The nanobody covered a surface of strands, loops and a little helix on its target, a DUF2283 domain-containing protein from Adhaeribacter. Aliphatic and aromatic side chains lay there among polar and charged ones. All structures and binding effects described here are a prediction model's presumably reasonable guesses, not measurements.

Target sequence: MWVKYNPGWLVALLQEQLPDKVDTIEAAKQCTRGVWEKKNYIYFVSIKNPDLPGSEWQFKENLILEDADRGMVVLDILKDGRIGGIQFVSSEE

Starting nanobody: QVQLVESGGGLVQVGGSLRLSCVVSGSMFSVSRVGWYRQAPGKRREMVADINMLGKTNYAGSVKGRFTISRDNAKKTSYLQMNNVKPEDTGVYYCRLERHFEYWGQGTQVTVSS

The two are predicted to dock like this:
């Protein structure tokens, strides 16, 4: 179920640690609705048929960040520049 | 597309050792949980071992102390070192890559003979 999300912490983190990633910072501002998968992952782009033709989810790369409050987080960057989702590594297990 | 290829299976004598490899194509290997599962004829596929992106490992009780899972993120490869193998270790061993969705390999046969 799609829910509201506040990406403010992520935008601030990116501006502080990766200010040259302008496109990623702008993509983070758009992460305002997502779906939680377990407690440790939220996705902002449909994960149906990942990496298959026609899917919105076309994976490009990960960005790994360390946040003071949330610990290690992993951003899934898609080929179209959107942030597909966030993994909260410290909440795993 | 993510593809997983297991190798290293074969015939091994009771008490012997064997190392399985799982090579992953695709860019999510380093941030995924990697697991090894096995299935004997007529039985359910069961977890053998897994290892998360931070290197934390879990093992099935039946293999603790005998098997070791590891990963090499530079090579996008997971290894399952099988020592002191027993007849009950016979089966098809599958590699699994997991985050919010999962991928499976085709499996590699391990046969333990006396």
């Amino acid at each position: 179920m799609w829910v509201k999300y506040n990406p403010g912490w992520l935008v601030a983190l990116l501006q502080e640690q990766l200010p040259d990633k302008v496109d990623t910072i702008e993509a983070a501002k758009q992460c305002t609705r997502g779906v939680w998968e377990k407690k440790n992952y939220i996705y902002f782009v449909s994960i149906k048929n990942p990496d298959l033709p026609g899917s919105e989810w076309q994976f490009k790369e990960n960005l790994i960040l360390e946040d003071a409050d949330r610990g290690m987080v992993v951003l899934d960057i898609l080929k179209d520049g959107r942030i597909g989702g966030i993994q909260f590594v410290s909440s795993e297990e | 597309q993510v593809q997983l290829v297991e190798s290293g299976g074969g015939l091994v004598q009771v008490g012997g050792s064997l190392r399985l490899s799982c090579v992953v194509s695709g860019s999510m290997f380093s941030v995924s949980r990697v697991g090894w599962y096995r299935q004997a004829p007529g039985k359910r596929r069961e977890m053998v071992a897994d290892i998360n992106m931070l290197g934390k490992t879990n093992y099935a009780g039946s293999v603790k102390g005998r098997f070791t899972i590891s990963r090499d993120n530079a090579k996008k490869t997971s290894y399952l070192q099988m020592n002191n193998v027993k007849p009950e270790d016979t089966g098809v061993y599958y590699c699994r890559l997991e985050r919010h969705f999962e991928y499976w390999g085709q499996g590699t046969q391990v046969t333990v003979s006396s």

Residues are numbered sequentially along each chain, not by an antibody scheme. Each mutant was made from, and compared with, the best design so far, called the reference.

## Mutant 1: V31I and L54I

V31I in CDR1 and L54I in CDR2 were together predicted to weaken binding. The binder's Val31 had rested against the target's Asn62 and Val74, and its Leu54 against Met72 and Val89. The mutant could not be placed reliably, so it was unclear which isoleucine fitted poorly.

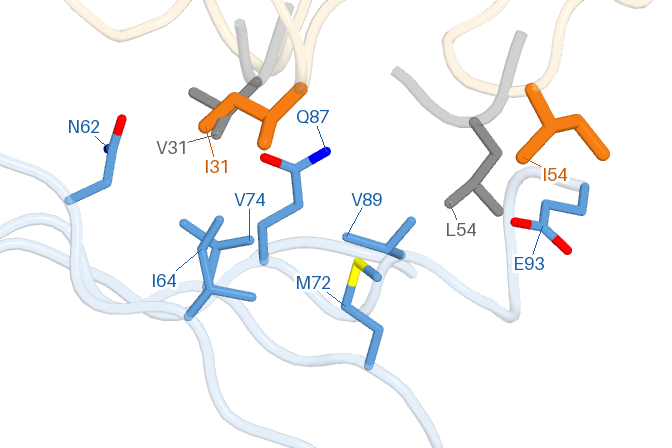
V31I and L54I near the target's Asn62, Met72, Val74 and Val89, with old side chains gray, new ones orange and target residues blue. Dashes in these pictures mark polar contacts in a single prediction; a bond that most other predictions lack is treated as absent in the text.

## Mutant 2: F101W and Y103V

Combining F101W and Y103V in CDR3 left predicted affinity essentially unchanged. The larger tryptophan lay against the target's Pro50, just as phenylalanine had. The binder's Tyr103 had only grazed Pro50 and Asp51, so valine's lack of any lasting contact probably cost little.

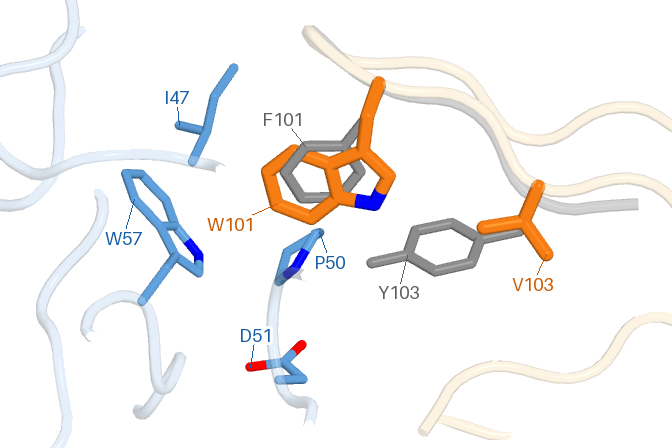
F101W and Y103V with the target's Ile47, Pro50, Asp51 and Trp57.

## Mutant 3: V31P

V31P alone made no appreciable difference to predicted binding. Proline kept valine's contacts with the target's Asn62 and Val74 and added a backbone hydrogen bond to Gln87. The binder's Met53 reached the target's Ile64 while its His100 left Ile47, so gains and losses may have cancelled. The starting design remained the reference.

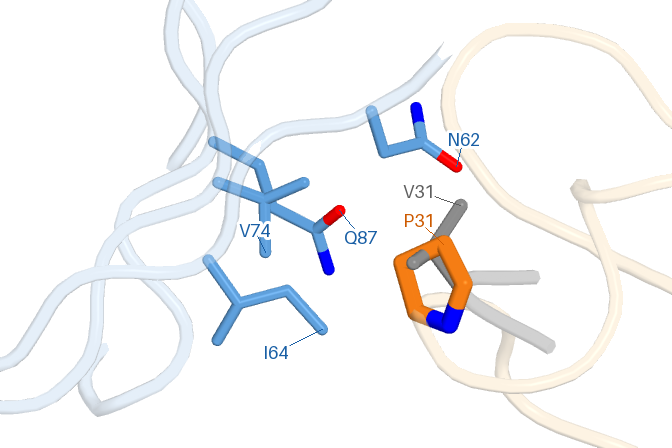
V31P with the target's Asn62, Ile64, Val74 and Gln87.

## Mutant 4: N58T

The CDR2 substitution N58T lowered predicted affinity. The binder's Asn58 had made no consistent contact with the target, and the mutant's position was uncertain. The contacts did not explain this result.

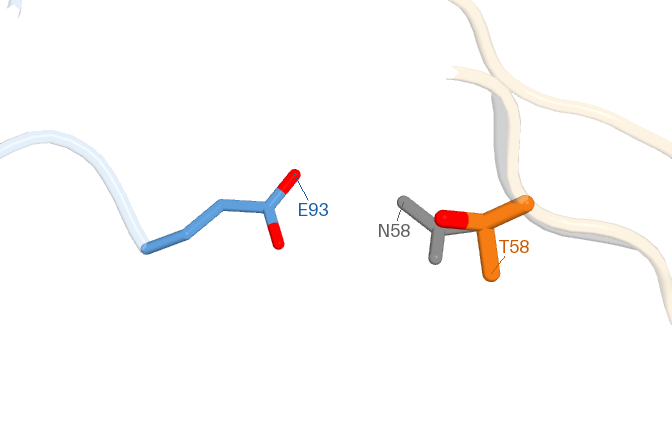
N58T near the target's Glu93, with the mutant laid onto the earlier design's pose.

## Mutant 5: L54I and R99Y

Pairing L54I with R99Y in CDR3 was predicted to weaken binding greatly, and no dependable binding mode emerged. The binder's Arg99 had formed a salt bridge with the target's Asp76, and had both touched and hydrogen-bonded to Gln87. Uncharged tyrosine could not replace that ion pair, although L54I, beside the target's Met72 and Val89, may have shared the blame.

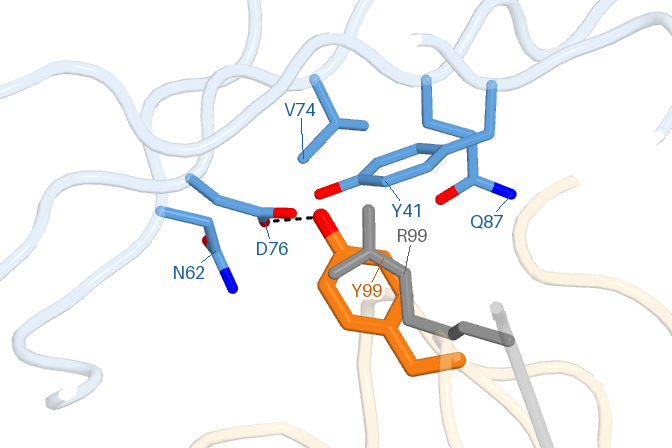
R99Y with the target's Tyr41, Asp76 and Gln87.

## Mutant 6: V31L and Y103H

With V31L and Y103H, predicted affinity stayed about level. Leucine kept the target's Val74 and gained a backbone hydrogen bond to Gln87, but lost Asn62. The binder's Met53 and Leu54 also slipped off the target's Val74 and Met72, respectively, perhaps offsetting the new bond. Histidine at binder position 103 found no regular partner.

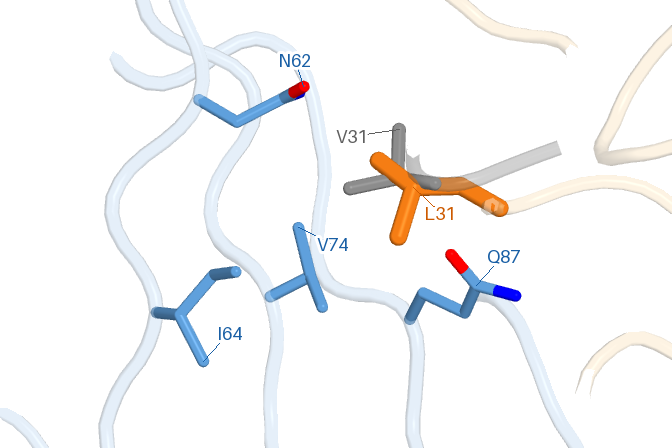
V31L with the target's Asn62, Ile64, Val74 and Gln87.

## Mutant 7: M53Q and F101Y

Predicted affinity fell sharply with M53Q in CDR2 and F101Y, and the modelled complex was unreliable. The binder's Met53 had lain on the target's Val74 and Val89, a hydrophobic patch that probably suited a polar amide poorly. Tyrosine's added hydroxyl, on the ring that had met the target's Pro50, could also have contributed.

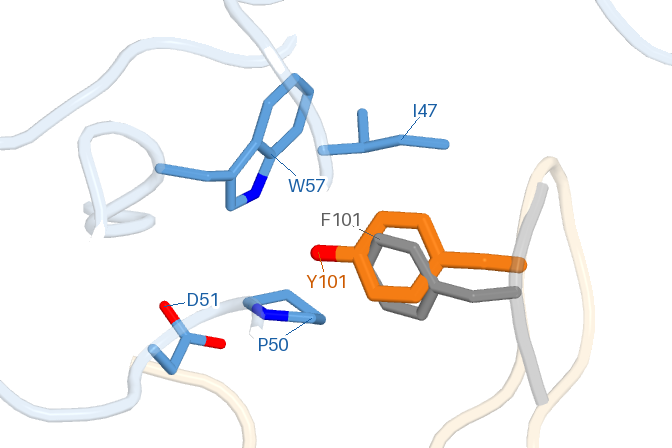
F101Y with the target's Ile47, Pro50, Asp51 and Trp57.

## Mutant 8: V31H and H100Y

V31H together with H100Y in CDR3 gave much lower predicted affinity. The binder's His100 had nestled against the target's Tyr41, Ile47 and Trp57, where tyrosine may have been too bulky. Alternatively, histidine at binder position 31 may have been too polar beside the target's Val74. No trustworthy structure distinguished these possibilities.

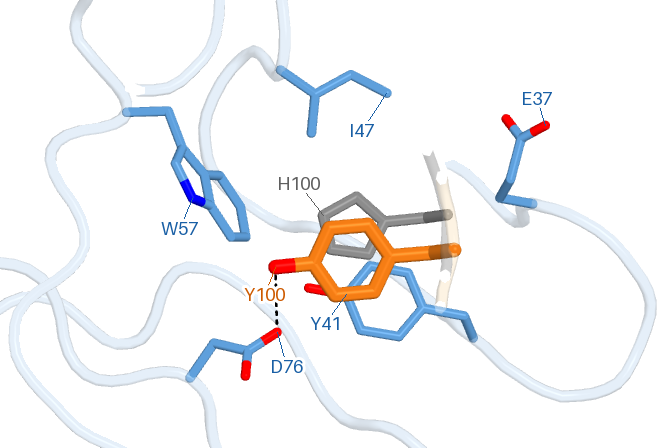
H100Y with the target's Tyr41, Ile47, Trp57 and Asp76.

## Mutant 9: M28Q and H100Q

M28Q in CDR1 and H100Q were predicted to strengthen binding greatly, and this mutant became the reference. The binder's Gln28 touched the target's Phe59, as methionine had. Its Gln100 gave up Ile47 and Trp57 but kept Tyr41 and hydrogen-bonded to Asp76, a natural partner for an amide.

Elsewhere, the binder's Asn52 gained a hydrogen bond to the target's Glu92, its Asn58 bonded to the backbone of Glu93, and its Glu98 settled against Lys38. The new polar contacts offered a plausible explanation, but neither substitution could be credited alone.

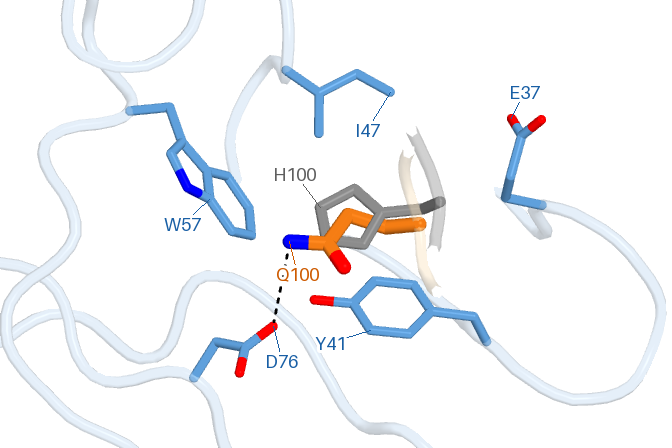
H100Q with the target's Tyr41, Ile47, Trp57 and Asp76.

## Mutant 10: V31F

V31F raised predicted affinity and was carried forward. Phenylalanine retained the target's Asn62 and Val74, along with the backbone hydrogen bond to Gln87 already present in this reference, and extended to Ile64. Its broad ring probably covered the patch more fully than smaller side chains had.

The binder's Met53 shifted from the target's Met72 and Val74 to Glu92, and its Asn52 now touched Glu92 without a hydrogen bond. Framework Gln1 met the target's Leu52.

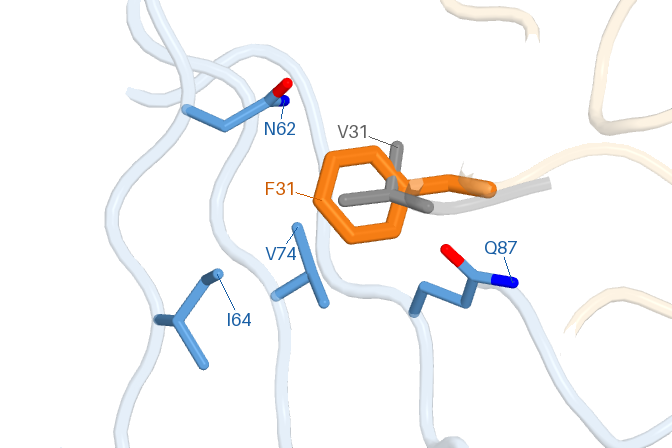
V31F with the target's Asn62, Ile64, Val74 and Gln87.

## Mutant 11: Q28Y

Q28Y was predicted to strengthen binding, making this mutant the reference. Whereas glutamine had only rested on the target's Phe59, tyrosine lay against Phe59 and Asp51 and hydrogen-bonded to Asp51 and Trp57. The binder's Ser27 also reached Phe59. A ring tipped with a hydroxyl appeared to suit this partly aromatic, partly polar site.

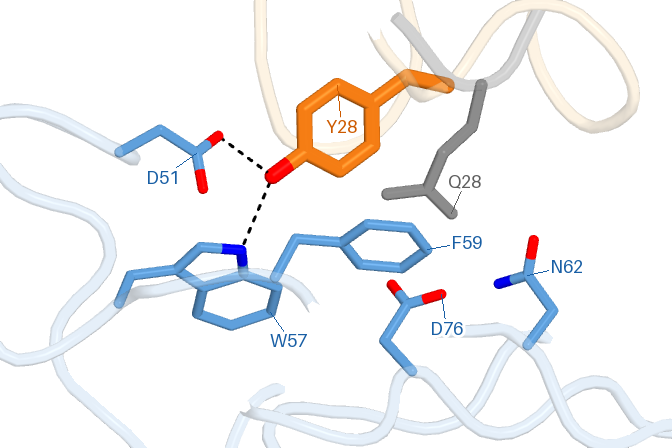
Q28Y with the target's Asp51, Trp57 and Phe59.

## Mutant 12: Y28F

Y28F, which removed only a hydroxyl, brought a steep drop in predicted affinity. The hydrogen bonds to the target's Asp51 and Trp57 disappeared, as did the packing against Asp51 and Phe59, leaving the ring just brushing Asn62. The hydroxyl had apparently held the whole side chain in place.

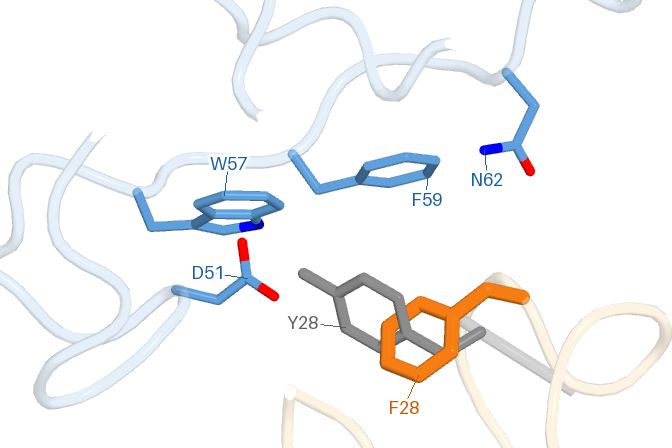
Y28F with the target's Asp51, Trp57, Phe59 and Asn62.

## Mutant 13: M53R and E98S

M53R with E98S in CDR3 was predicted to weaken binding severely, leaving the nanobody's placement in doubt. Serine could not reproduce the salt bridge from the binder's Glu98 to the target's Lys38. Arginine brought a charge where methionine had touched the target's Val89 and Glu92, which may have suited the valine poorly. Either substitution could have been responsible.

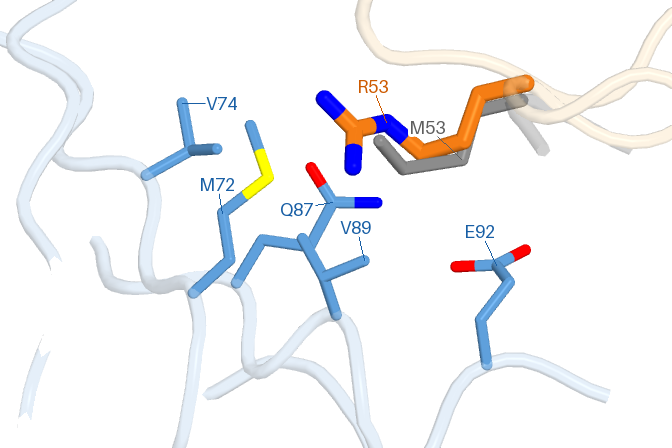
M53R with the target's Val74, Val89 and Glu92, the mutant being laid onto the earlier design's pose.

## Mutant 14: F31G and F101L

Predicted affinity was far lower for F31G plus F101L, and no convincing complex formed in the model. Glycine had no side chain to cover the target's Asn62, Ile64 and Val74. Leucine replaced a ring that in this reference spanned the target's Ile47, Pro50 and Trp57. Lost packing at either site, or both, was the likely cause.

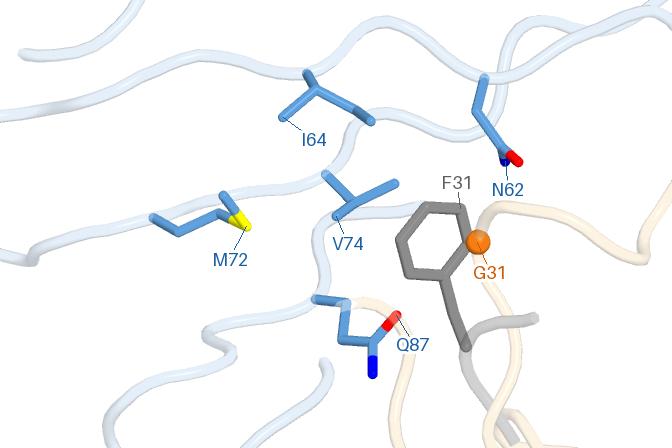
F31G with the target's Asn62, Ile64, Val74 and Gln87.

## Mutant 15: R33D

The CDR1 charge reversal R33D markedly reduced predicted affinity. Arginine had hydrogen-bonded to the backbone of the target's Glu93, whereas aspartate placed a negative charge near Glu92 and was probably repelled. The binder's Gln100 also lost a hydrogen bond to the target's Tyr41.

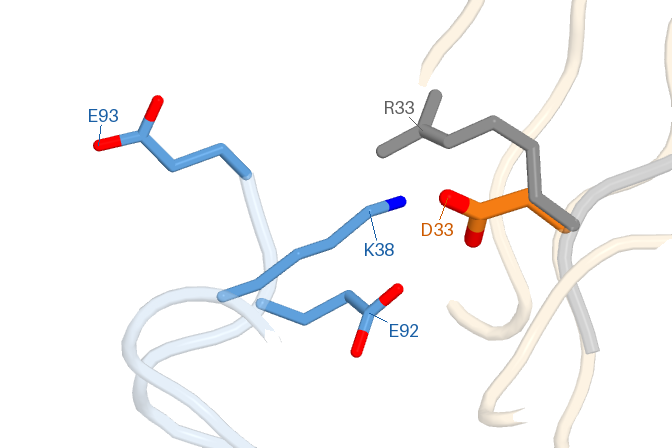
R33D with the target's Lys38, Glu92 and Glu93.

## Mutant 16: Y28L

Y28L was predicted to weaken binding substantially. Leucine made only glancing contact with the target's Phe59 and could not hydrogen-bond to Asp51 or Trp57. As with phenylalanine, hydrophobic bulk alone seemed a poor replacement for tyrosine.

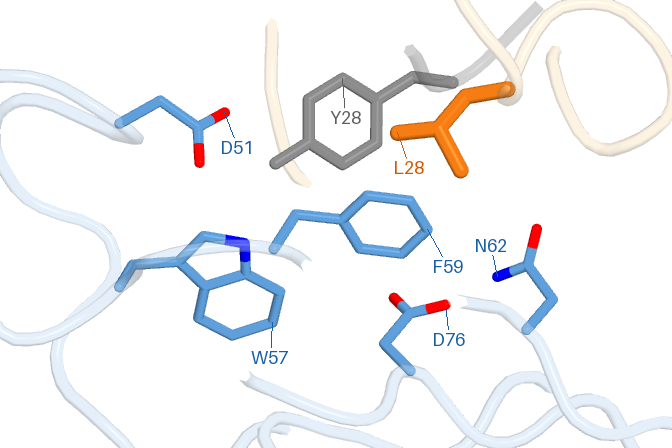
Y28L with the target's Asp51, Trp57 and Phe59.

## Mutant 17: N52R

N52R in CDR2 caused a large fall in predicted affinity. Asparagine had hydrogen-bonded to the backbone of the target's Glu93, but arginine merely skimmed Glu92 and Glu93 despite its complementary charge. The binder's Arg33 lost its own bond to that backbone, its Met53 left Glu92, and its Tyr28 no longer bonded to Asp51. The longer side chain probably disturbed the surrounding fit.

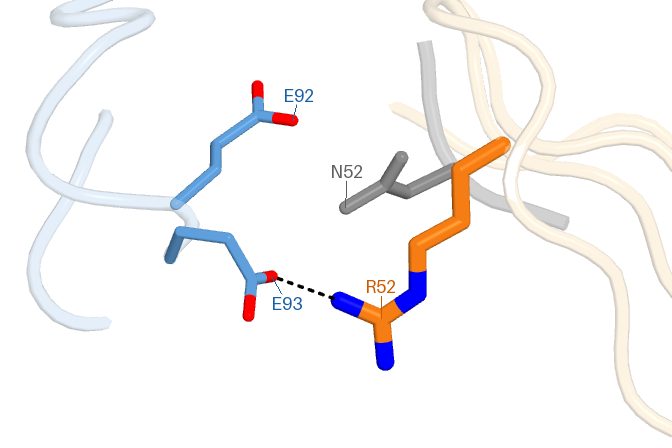
N52R with the target's Glu92 and Glu93.

## The final design

Mutant 11 was the best overall, carrying M28Y (by way of glutamine), V31F and H100Q. Its predicted affinity was far higher than the starting design's, and its interface was modelled with confidence.

Final nanobody: QVQLVESGGGLVQVGGSLRLSCVVSGSYFSFSRVGWYRQAPGKRREMVADINMLGKTNYAGSVKGRFTISRDNAKKTSYLQMNNVKPEDTGVYYCRLERQFEYWGQGTQVTVSS

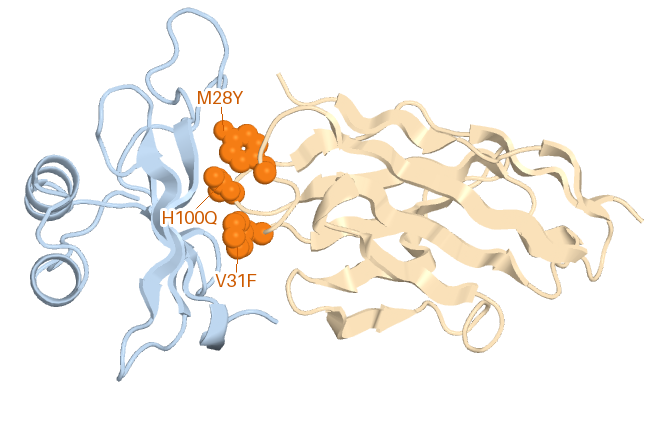
The final complex, with the target pale blue, the binder pale orange and side chains that differ from the start as orange spheres.

The predictions favored tyrosine at binder position 28, bonded to the target's Asp51 and Trp57, and phenylalanine at 31, covering Asn62, Ile64 and Val74. They also favored keeping the binder's Arg33 and compact Asn52 against the backbone of the target's Glu93.

Other preferences were less certain because they rested on paired substitutions. The binder's Arg99 and Gln100 supplied a charge and an amide for the target's Asp76, and its Glu98 paired with Lys38. Its hydrophobic Met53 and Leu54 covered the target's Val89, and an aromatic ring at 101 met Ile47, Pro50 and Trp57.

The predictions argued most clearly against purely hydrophobic replacements for the binder's Tyr28, a negative charge at 33, and arginine at 52, however inviting the target's nearby glutamates looked.